# Redesigning a minibinder for inorganic pyrophosphatase

The target is inorganic pyrophosphatase: MDLSRIPAQPKPGVINILIEIAGGSQNKYEFDKDLEAFALDRVLYSSVKYPYDYGFVPNTLADDGDPLDGMVIIDEPTFPGCVIAARPIGFLEMIDGGDRDEKILAVPDKDPRYAHVKSLNDVAPHRLDEIAEFFRSYKNLEKKVTQILGWQDVDQVKALVDQSIKAYK

The starting minibinder is: GELEELYKEYLEKFEDPEDKKLAERLNARALRKIKNAESEEDLEEVFKKLMRSAKWVGNEVVRKKLKEFVKELKEIKREELKQ

Folding the sequences together gives this model.
């Protein structure tokens, strides 16, 4: 798989998220650049599962030295290696392992069920609470601490994406 | 200290101001992570994570120098931990 062929932002307001972990999974797959394959990093230690499809935006660099992470609210889970063109609607800020960490939240660009979702205000508040709680708790049995700082709305996400694309270069 | 002097030395190796700006951020993070390692086992884990993350840096000049910097940081820190 040649990640350089997957643009971070195929058009204004849309990013490509390369899915590593399907919603409902406890298997934390990660793309391994040396193997050029998805490898199983670990199985989550607790009974929680990723609430939605989760992966990263290729050809970006976040503050923690890895690509920008993203989660896509999608009704039918996809699979590791799927590229989803998605519209960012906000991001979750957190501290993980002492590093500031941002998790983009997005909706599928081409799913009419989500055509009217433009910001976090268009997502049921309980869904946002479930996502935040997943990230607050999912490493507890690994004896690793995460701290949720809160959600940032769509107005802030463009700057985050632009910054992460520039930092890659 | 010796680790901080290495950081300063590596930043002077960059000719492009934008490369230097990116390296300031990435190398500062690497320095912090290595300094905070508490044992040789911890240091090895930190090193592996830093080398893996460096592969995601698209800028080839910054990526190559970051990898060299992390390797030298590890060597210095390992000697500190033996004492």
């Amino acid at each position: 798989m040649d990640l350089s062929r997957i643009p971070a932002q195929p058009k204004p307001g849309v990013i490509n998220i390369l899915i590593e972990i399907a919603g409902g999974s406890q298997n934390k797959y990660e793309f391994d650049k040396d193997l050029e394959a998805f490898a199983l990093d670990r199985v989550l230690y607790s009974s929680v599962k990723y609430p939605y499809d989760y992966g990263f935006v290729p050809n970006t660099l976040a503050d923690d030295g890895d690509p920008l992470d993203g989660m896509v609210i999608i009704d039918e889970p996809t699979f590791p290696g799927c590229v989803i063109a998605a519209r960012p609607i906000g991001f979750l800020e957190m501290i993980d392992g002492g590093d500031r960490d941002e998790k983009i939240l997005a909706v599928p660009d081409k799913d009419p069920r989500y055509a009217h979702v433009k910001s976090l205000n268009d997502v049921a508040p309980h869904r946002l609470d479930e996502i935040a709680e997943f990230f607050r708790s999912y490493k507890n049995l690994e004896k690793k601490v995460t701290q949720i700082l809160g959600w940032q709305d769509v107005d802030q996400v463009k700057a985050l994406v632009d910054q992460s694309i520039k930092a890659y270069k | 200290g010796e680790l901080e002097e290495l950081y300063k030395e590596y930043l002077e190796k960059f000719e492009d101001p934008e490369d230097k700006k990116l390296a300031e951020r990435l190398n500062a993070r690497a320095l912090r992570k290595i300094k905070n390692a508490e044992s040789e086992e911890d240091l090895e884990e930190v090193f592996k994570k830093l080398m893996r993350s460096a592969k995601w840096v698209g800028n080839e000049v910054v990526r190559k120098k970051l990898k060299e910097f992390v390797k030298e940081l590890k060597e210095i820190k390992r000697e500190e931990l033996k004492q």

Every structure and change in binding described here is a computed prediction, not a measurement.

## Serine in place of Arg52, phenylalanine in place of Val57

The binder's Arg52, in helix 3, forms a salt bridge with the target's Glu30, and Val57, in the following loop, rests on target Leu61. Is binding preserved, improved, or reduced following these substitutions?

Sharply reduced, in the prediction. No reliable bound arrangement emerges, and either substitution could be responsible. The starting sequence remains the working design.

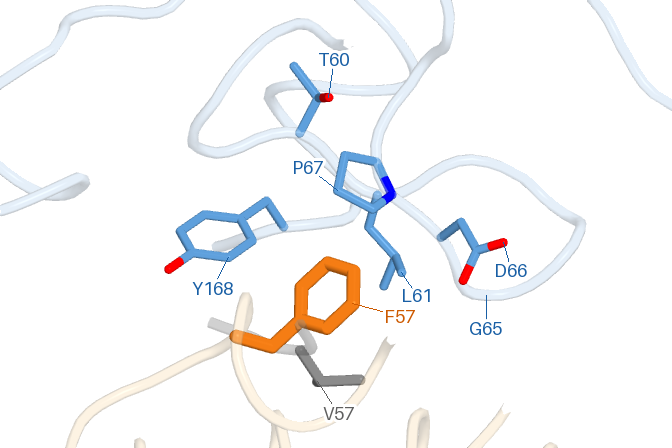
Phenylalanine in place of Val57 near target Leu61, Pro67 and Tyr168, with the old side chain gray, the new one orange and target residues blue. Only one of the repeated predictions is pictured each time, with dashes for its possible hydrogen bonds; the text follows the consensus of the predictions, so the two can differ.

## Phenylalanine in place of Val57

This step keeps Arg52 and changes only the valine against target Leu61. How well does this binder bind?

Probably far less well than before, again with no trustworthy placement. Phenylalanine alone is enough to cause the drop, perhaps because its ring cannot fit with the surrounding residues as they stand. It is set aside.

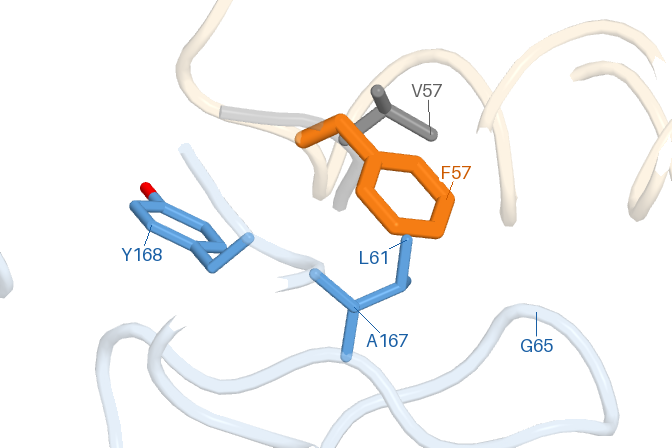
Phenylalanine in place of Val57, overlaid on the earlier pose beside target Leu61 and Tyr168.

## Arginine in place of Leu22, glutamate in place of Leu26

In the binder's helix 2, Leu22 grazes target Leu61 and Ala167, while Leu26 lies against Leu61. How would these substitutions change the interaction?

They likely wouldn't change it. Arg22 hydrogen-bonds to the backbone of target Lys166 and leans on Lys169, and Glu26 still meets Leu61. This edge seems to tolerate charged side chains, but the working design keeps both leucines.

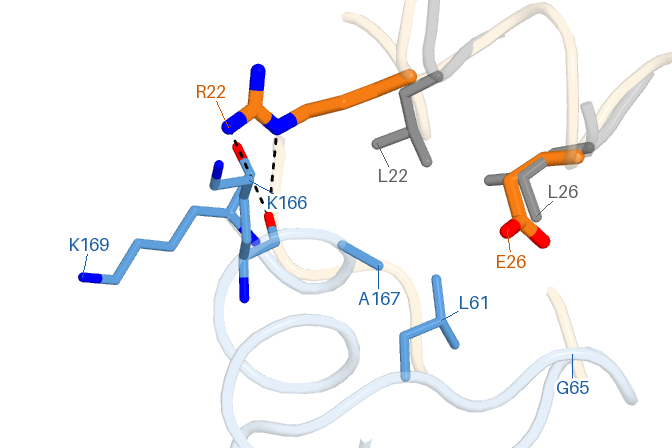
Arginine and glutamate in place of Leu22 and Leu26, with target Leu61, Lys166 and Lys169.

## Lysine in place of Arg25, asparagine in place of Lys55, arginine in place of Trp56

The binder's Arg25, in helix 2, pairs with target Asp63. In helix 3, Lys55 pairs with target Asp34 and bonds through the backbone to Lys33, while Trp56 nestles among target Leu3, Phe31, Lys33, Phe56 and Pro67. Is binding preserved, improved, or reduced?

Improved, according to the prediction, and all three are carried forward. Arg56 forms salt bridges with target Glu20 and Asp69 while still lying against Phe56 and Pro67. Lys25 reaches target Leu61 and the Ala167 backbone, and Asn55 makes only light contact.

The binder also shifts: its Leu22 settles on target Tyr168, and its Arg29 and Arg32 lose their bridges to target Asp99. Arginine plausibly suits a site both greasy and acidic, though this step cannot assign the credit.

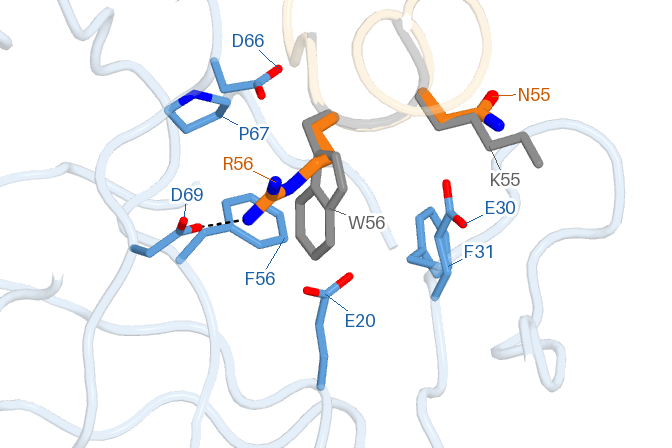
Arginine in place of Trp56 and asparagine in place of Lys55, with the old binder overlaid on the new pose near target Glu20, Phe56 and Asp69.

## Aspartate in place of Glu18, alanine in place of Arg56

The binder's Glu18, in helix 2, only brushes target Lys169, whereas Arg56 bridges to target Glu20 and Asp69. After these substitutions, how well does it bind?

Probably much less well, with no dependable pose, so neither is kept. Alanine is the likelier cause, since it removes both arginine's charge and its reach, but the two are not tested separately.

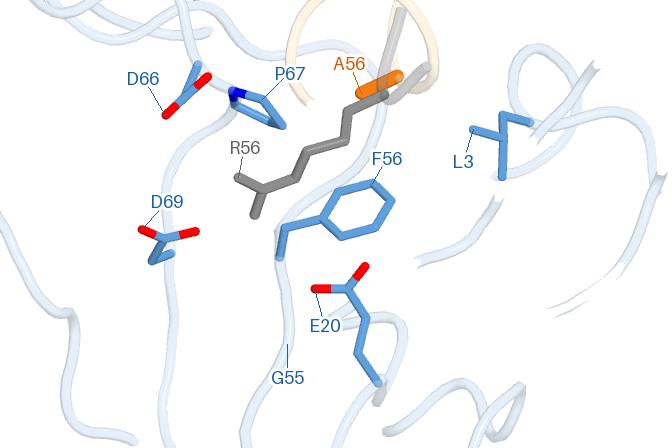
Alanine in place of Arg56, with target Glu20, Phe56, Pro67 and Asp69.

## Phenylalanine in place of Val57, serine in place of Gly58

In the shifted pose, both binder loop residues sit loosely near target Leu3 and Tyr168, with Gly58 also skimming Ser4 and Asn59. How would this pair change the interaction?

It is predicted to strengthen it, and both join the working design. Phe57 fits against target Leu61, Pro67 and Tyr168. Ser58 contacts target Leu3 and Ser4 and hydrogen-bonds to Asn59 and Tyr168. Elsewhere, binder Arg29 gains a bridge to target Asp66, and Arg63 to Asp34.

The same phenylalanine fares badly in the starting design, so its value apparently depends on the earlier substitutions, the new serine, or both.

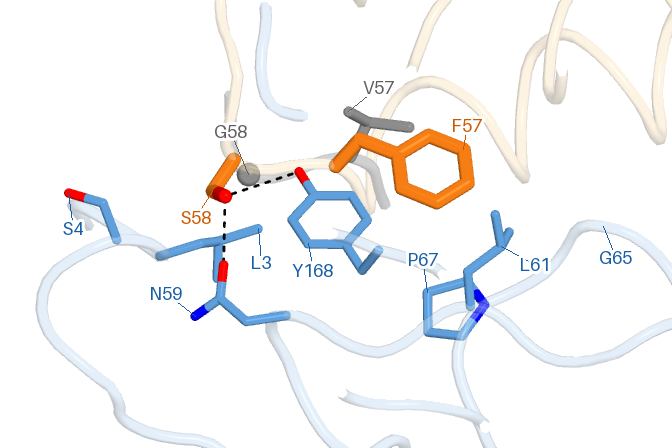
Phenylalanine and serine in place of Val57 and Gly58, with target Asn59, Leu61, Pro67 and Tyr168.

## Tyrosine in place of Arg56, serine in place of Phe57

The binder's Arg56 pairs with target Glu20 and Asp69, and Phe57 covers target Leu61, Pro67 and Tyr168. Is binding preserved, improved, or reduced?

Greatly reduced, the model suggests, and both are dropped. Tyr56 hydrogen-bonds to target Glu20 but cannot form salt bridges, and Ser57 hardly reaches the target. Lost charge and lost hydrophobic contact may both contribute.

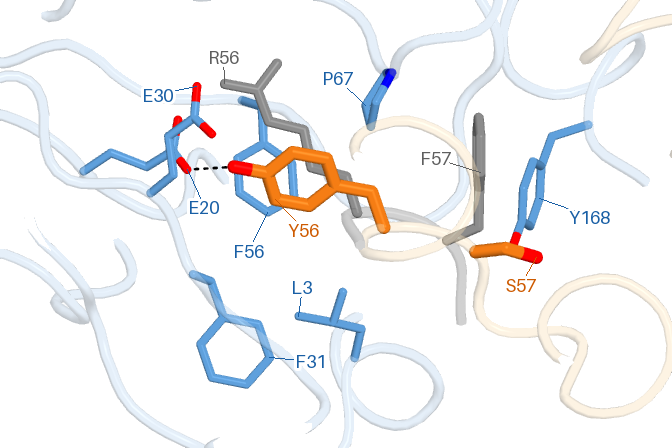
Tyrosine and serine in place of Arg56 and Phe57, with target Glu20, Phe56, Pro67 and Tyr168.

## Aspartate in place of Lys67

The binder's Lys67, in helix 4, forms a salt bridge with target Asp34. After this substitution, how well does it bind?

Probably far less well. Asp67 finds no lasting partner, likely because a short acidic side chain replaces attraction to target Asp34 with repulsion. Lysine stays.

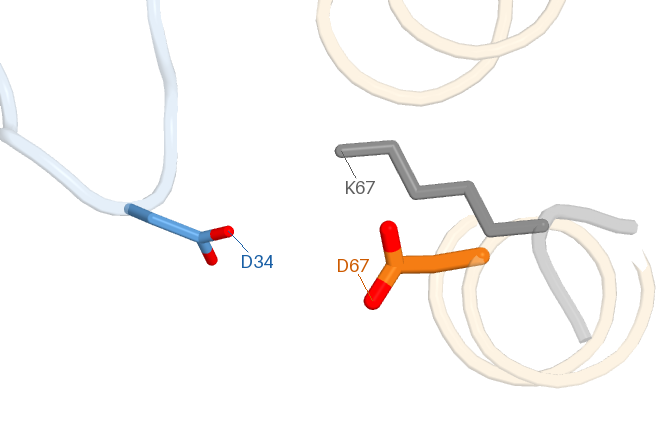
Aspartate in place of Lys67, with target Asp34.

## Valine in place of Ser58

The binder's Ser58 hydrogen-bonds to target Asn59 and Tyr168. How would valine change the interaction?

It is expected to weaken it substantially, so serine stays. Val58 keeps a backbone bond to target Tyr168 and still touches Leu3 and Ser4, but the side-chain hydrogen bonds vanish. The binder's neighboring Asn59 also loses its backbone bond to Tyr168. Serine's hydroxyl probably helps anchor the loop.

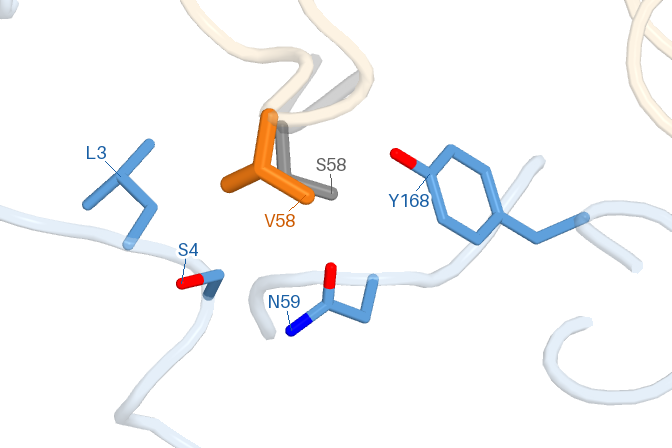
Valine in place of Ser58, with target Leu3, Ser4, Asn59 and Tyr168.

## Histidine in place of Arg29

From helix 2, the binder's Arg29 lies along target Asp64 and Gly65, bonds to the Asp64 backbone and pairs with Asp66. Is binding preserved, improved, or reduced?

Improved, as modelled, and histidine enters the working design. His29 keeps those contacts except for the salt bridge. That bridge appears dispensable, though the contacts do not explain the gain.

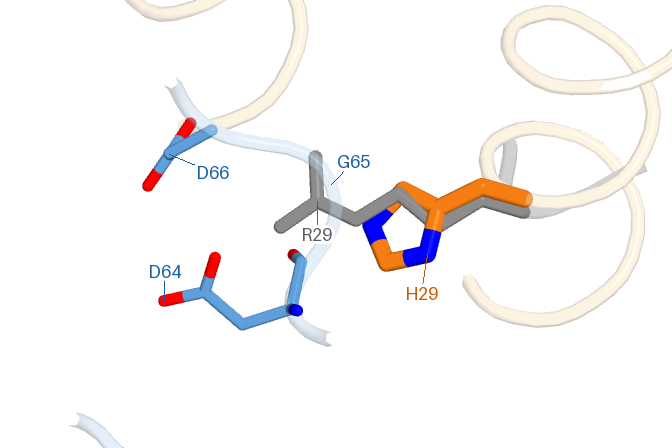
Histidine in place of Arg29, with target Asp64, Gly65 and Asp66.

## Tyrosine in place of Arg63

The binder's Arg63, in helix 4, rests on target Lys33 and pairs with Asp34. After this substitution, how well does it bind?

Probably about as well as before. Tyr63 keeps the Lys33 contact without the salt bridge, which may matter little while binder Lys67 also serves Asp34. Arginine is retained.

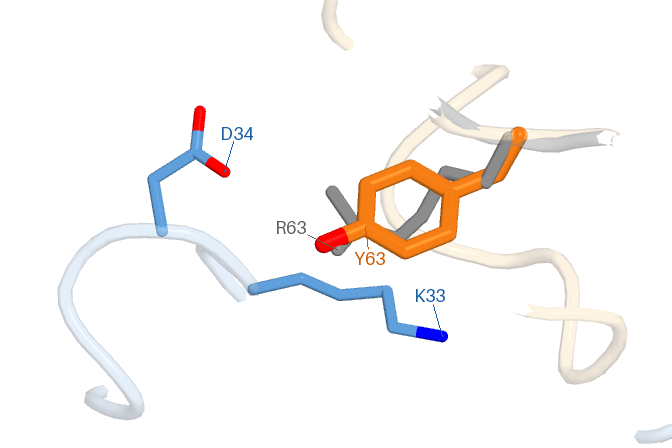
Tyrosine in place of Arg63, with target Lys33 and Asp34.

## Lysine in place of Arg56

The binder's Arg56 reaches over target Phe56 and Pro67 to Glu20 and Asp69. How would lysine change the interaction?

It likely wouldn't change it. Lys56 keeps the hydrophobic contacts and pairs with target Glu20 and Glu30, suggesting that either long, positive side chain serves. The working design keeps arginine.

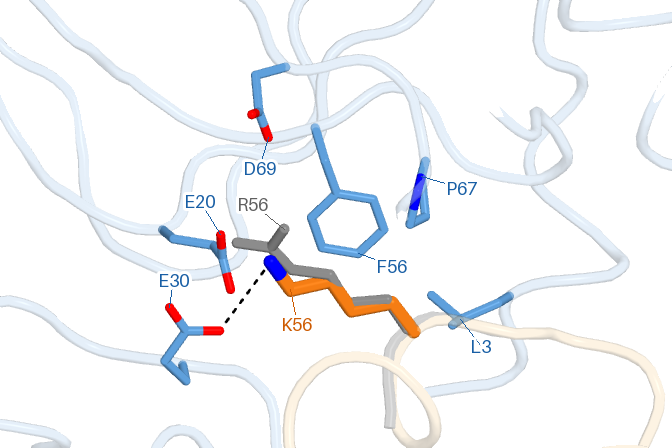
Lysine in place of Arg56, with target Glu20, Glu30, Phe56 and Pro67.

## Histidine in place of Arg52, tyrosine in place of Phe57

The binder's Arg52 pairs with target Glu30, and Phe57 sits against target Leu61, Pro67 and Tyr168. Is binding preserved, improved, or reduced?

Preserved, in the prediction, and neither is adopted. His52 hydrogen-bonds to target Glu30, while Tyr57 trades its packing for a bond to the target's Gly65 backbone. The new bonds may offset what is lost.

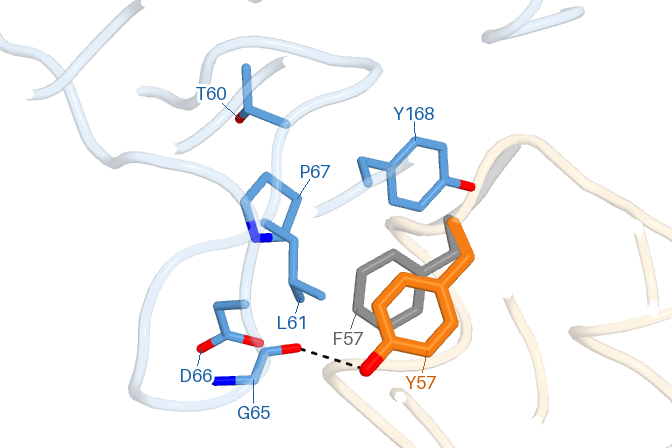
Tyrosine in place of Phe57, with target Leu61, Gly65, Pro67 and Tyr168.

## Valine in place of Leu26, aspartate in place of Arg56

The binder's Leu26 touches target Leu61, and Arg56 pairs with target Glu20 and Asp69. After these substitutions, how well does it bind?

Probably much less well, and both are discarded. Val26 still touches Leu61, but Asp56 puts negative charge beside target Glu20 and Glu30, making repulsion the likelier explanation.

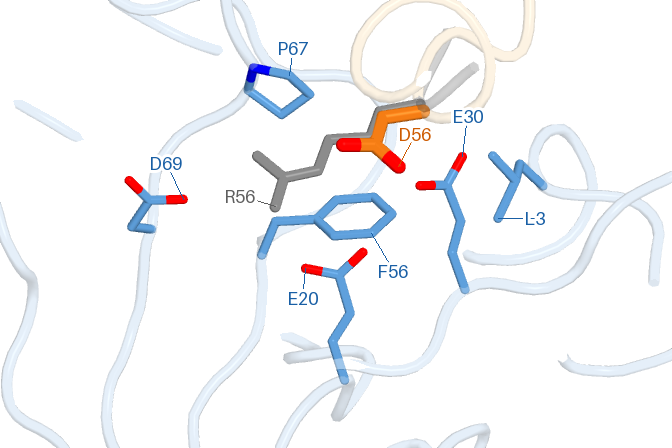
Aspartate in place of Arg56, with target Glu20, Glu30 and Asp69.

## Tryptophan in place of Arg56

This step restores the binder's original residue where arginine bridges to target Glu20 and Asp69. How would that change the interaction?

It is predicted to weaken it markedly, so arginine stays. Trp56 lies against target Phe56, Asp66 and Pro67 but forms no salt bridges. With nothing else changed, this suggests that bulk cannot replace positive charge here.

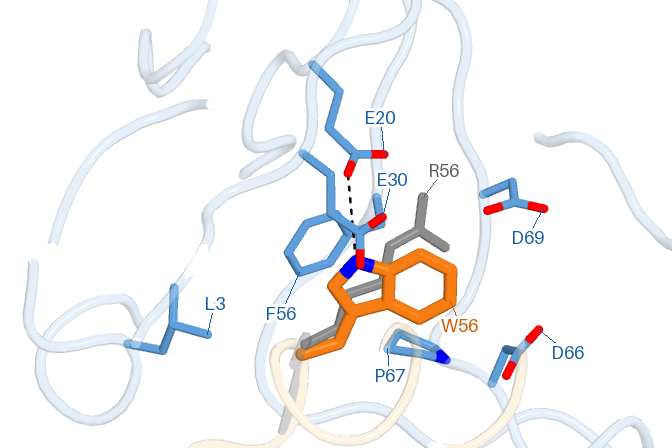
Tryptophan in place of Arg56, with target Glu20, Phe56, Pro67 and Asp69.

## What this target wants from a binder

The best design carries Lys25, His29, Asn55, Arg56, Phe57 and Ser58, and is predicted to bind far better than the start, with a confidently modelled interface.

Its sequence is: GELEELYKEYLEKFEDPEDKKLAEKLNAHALRKIKNAESEEDLEEVFKKLMRSANRFSNEVVRKKLKEFVKELKEIKREELKQ

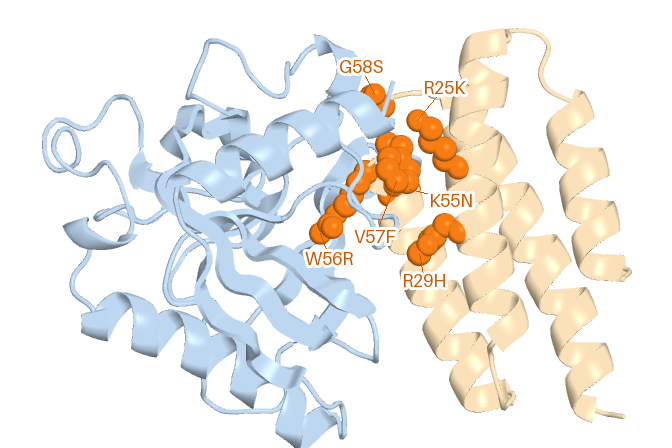
The final complex, with the target pale blue, the binder pale orange and substituted side chains as orange spheres.

The predictions favor an interface centered on binder positions 56 to 58. Position 56 wants arginine or lysine, long enough to cross target Phe56 and Pro67 and reach the acidic cluster around Glu20. Position 57 suits an aromatic ring near target Leu61 and Tyr168, though only with the later neighbors and pose. Position 58 favors serine, which bonds to target Asn59 and Tyr168. Farther out, histidine is preferred to arginine at binder position 29, and lysine at 67 complements target Asp34, while positions 22, 26, 52 and 63 appear more forgiving.

The predictions argue against neutral or acidic residues at 56, aspartate at 67 and valine at 58.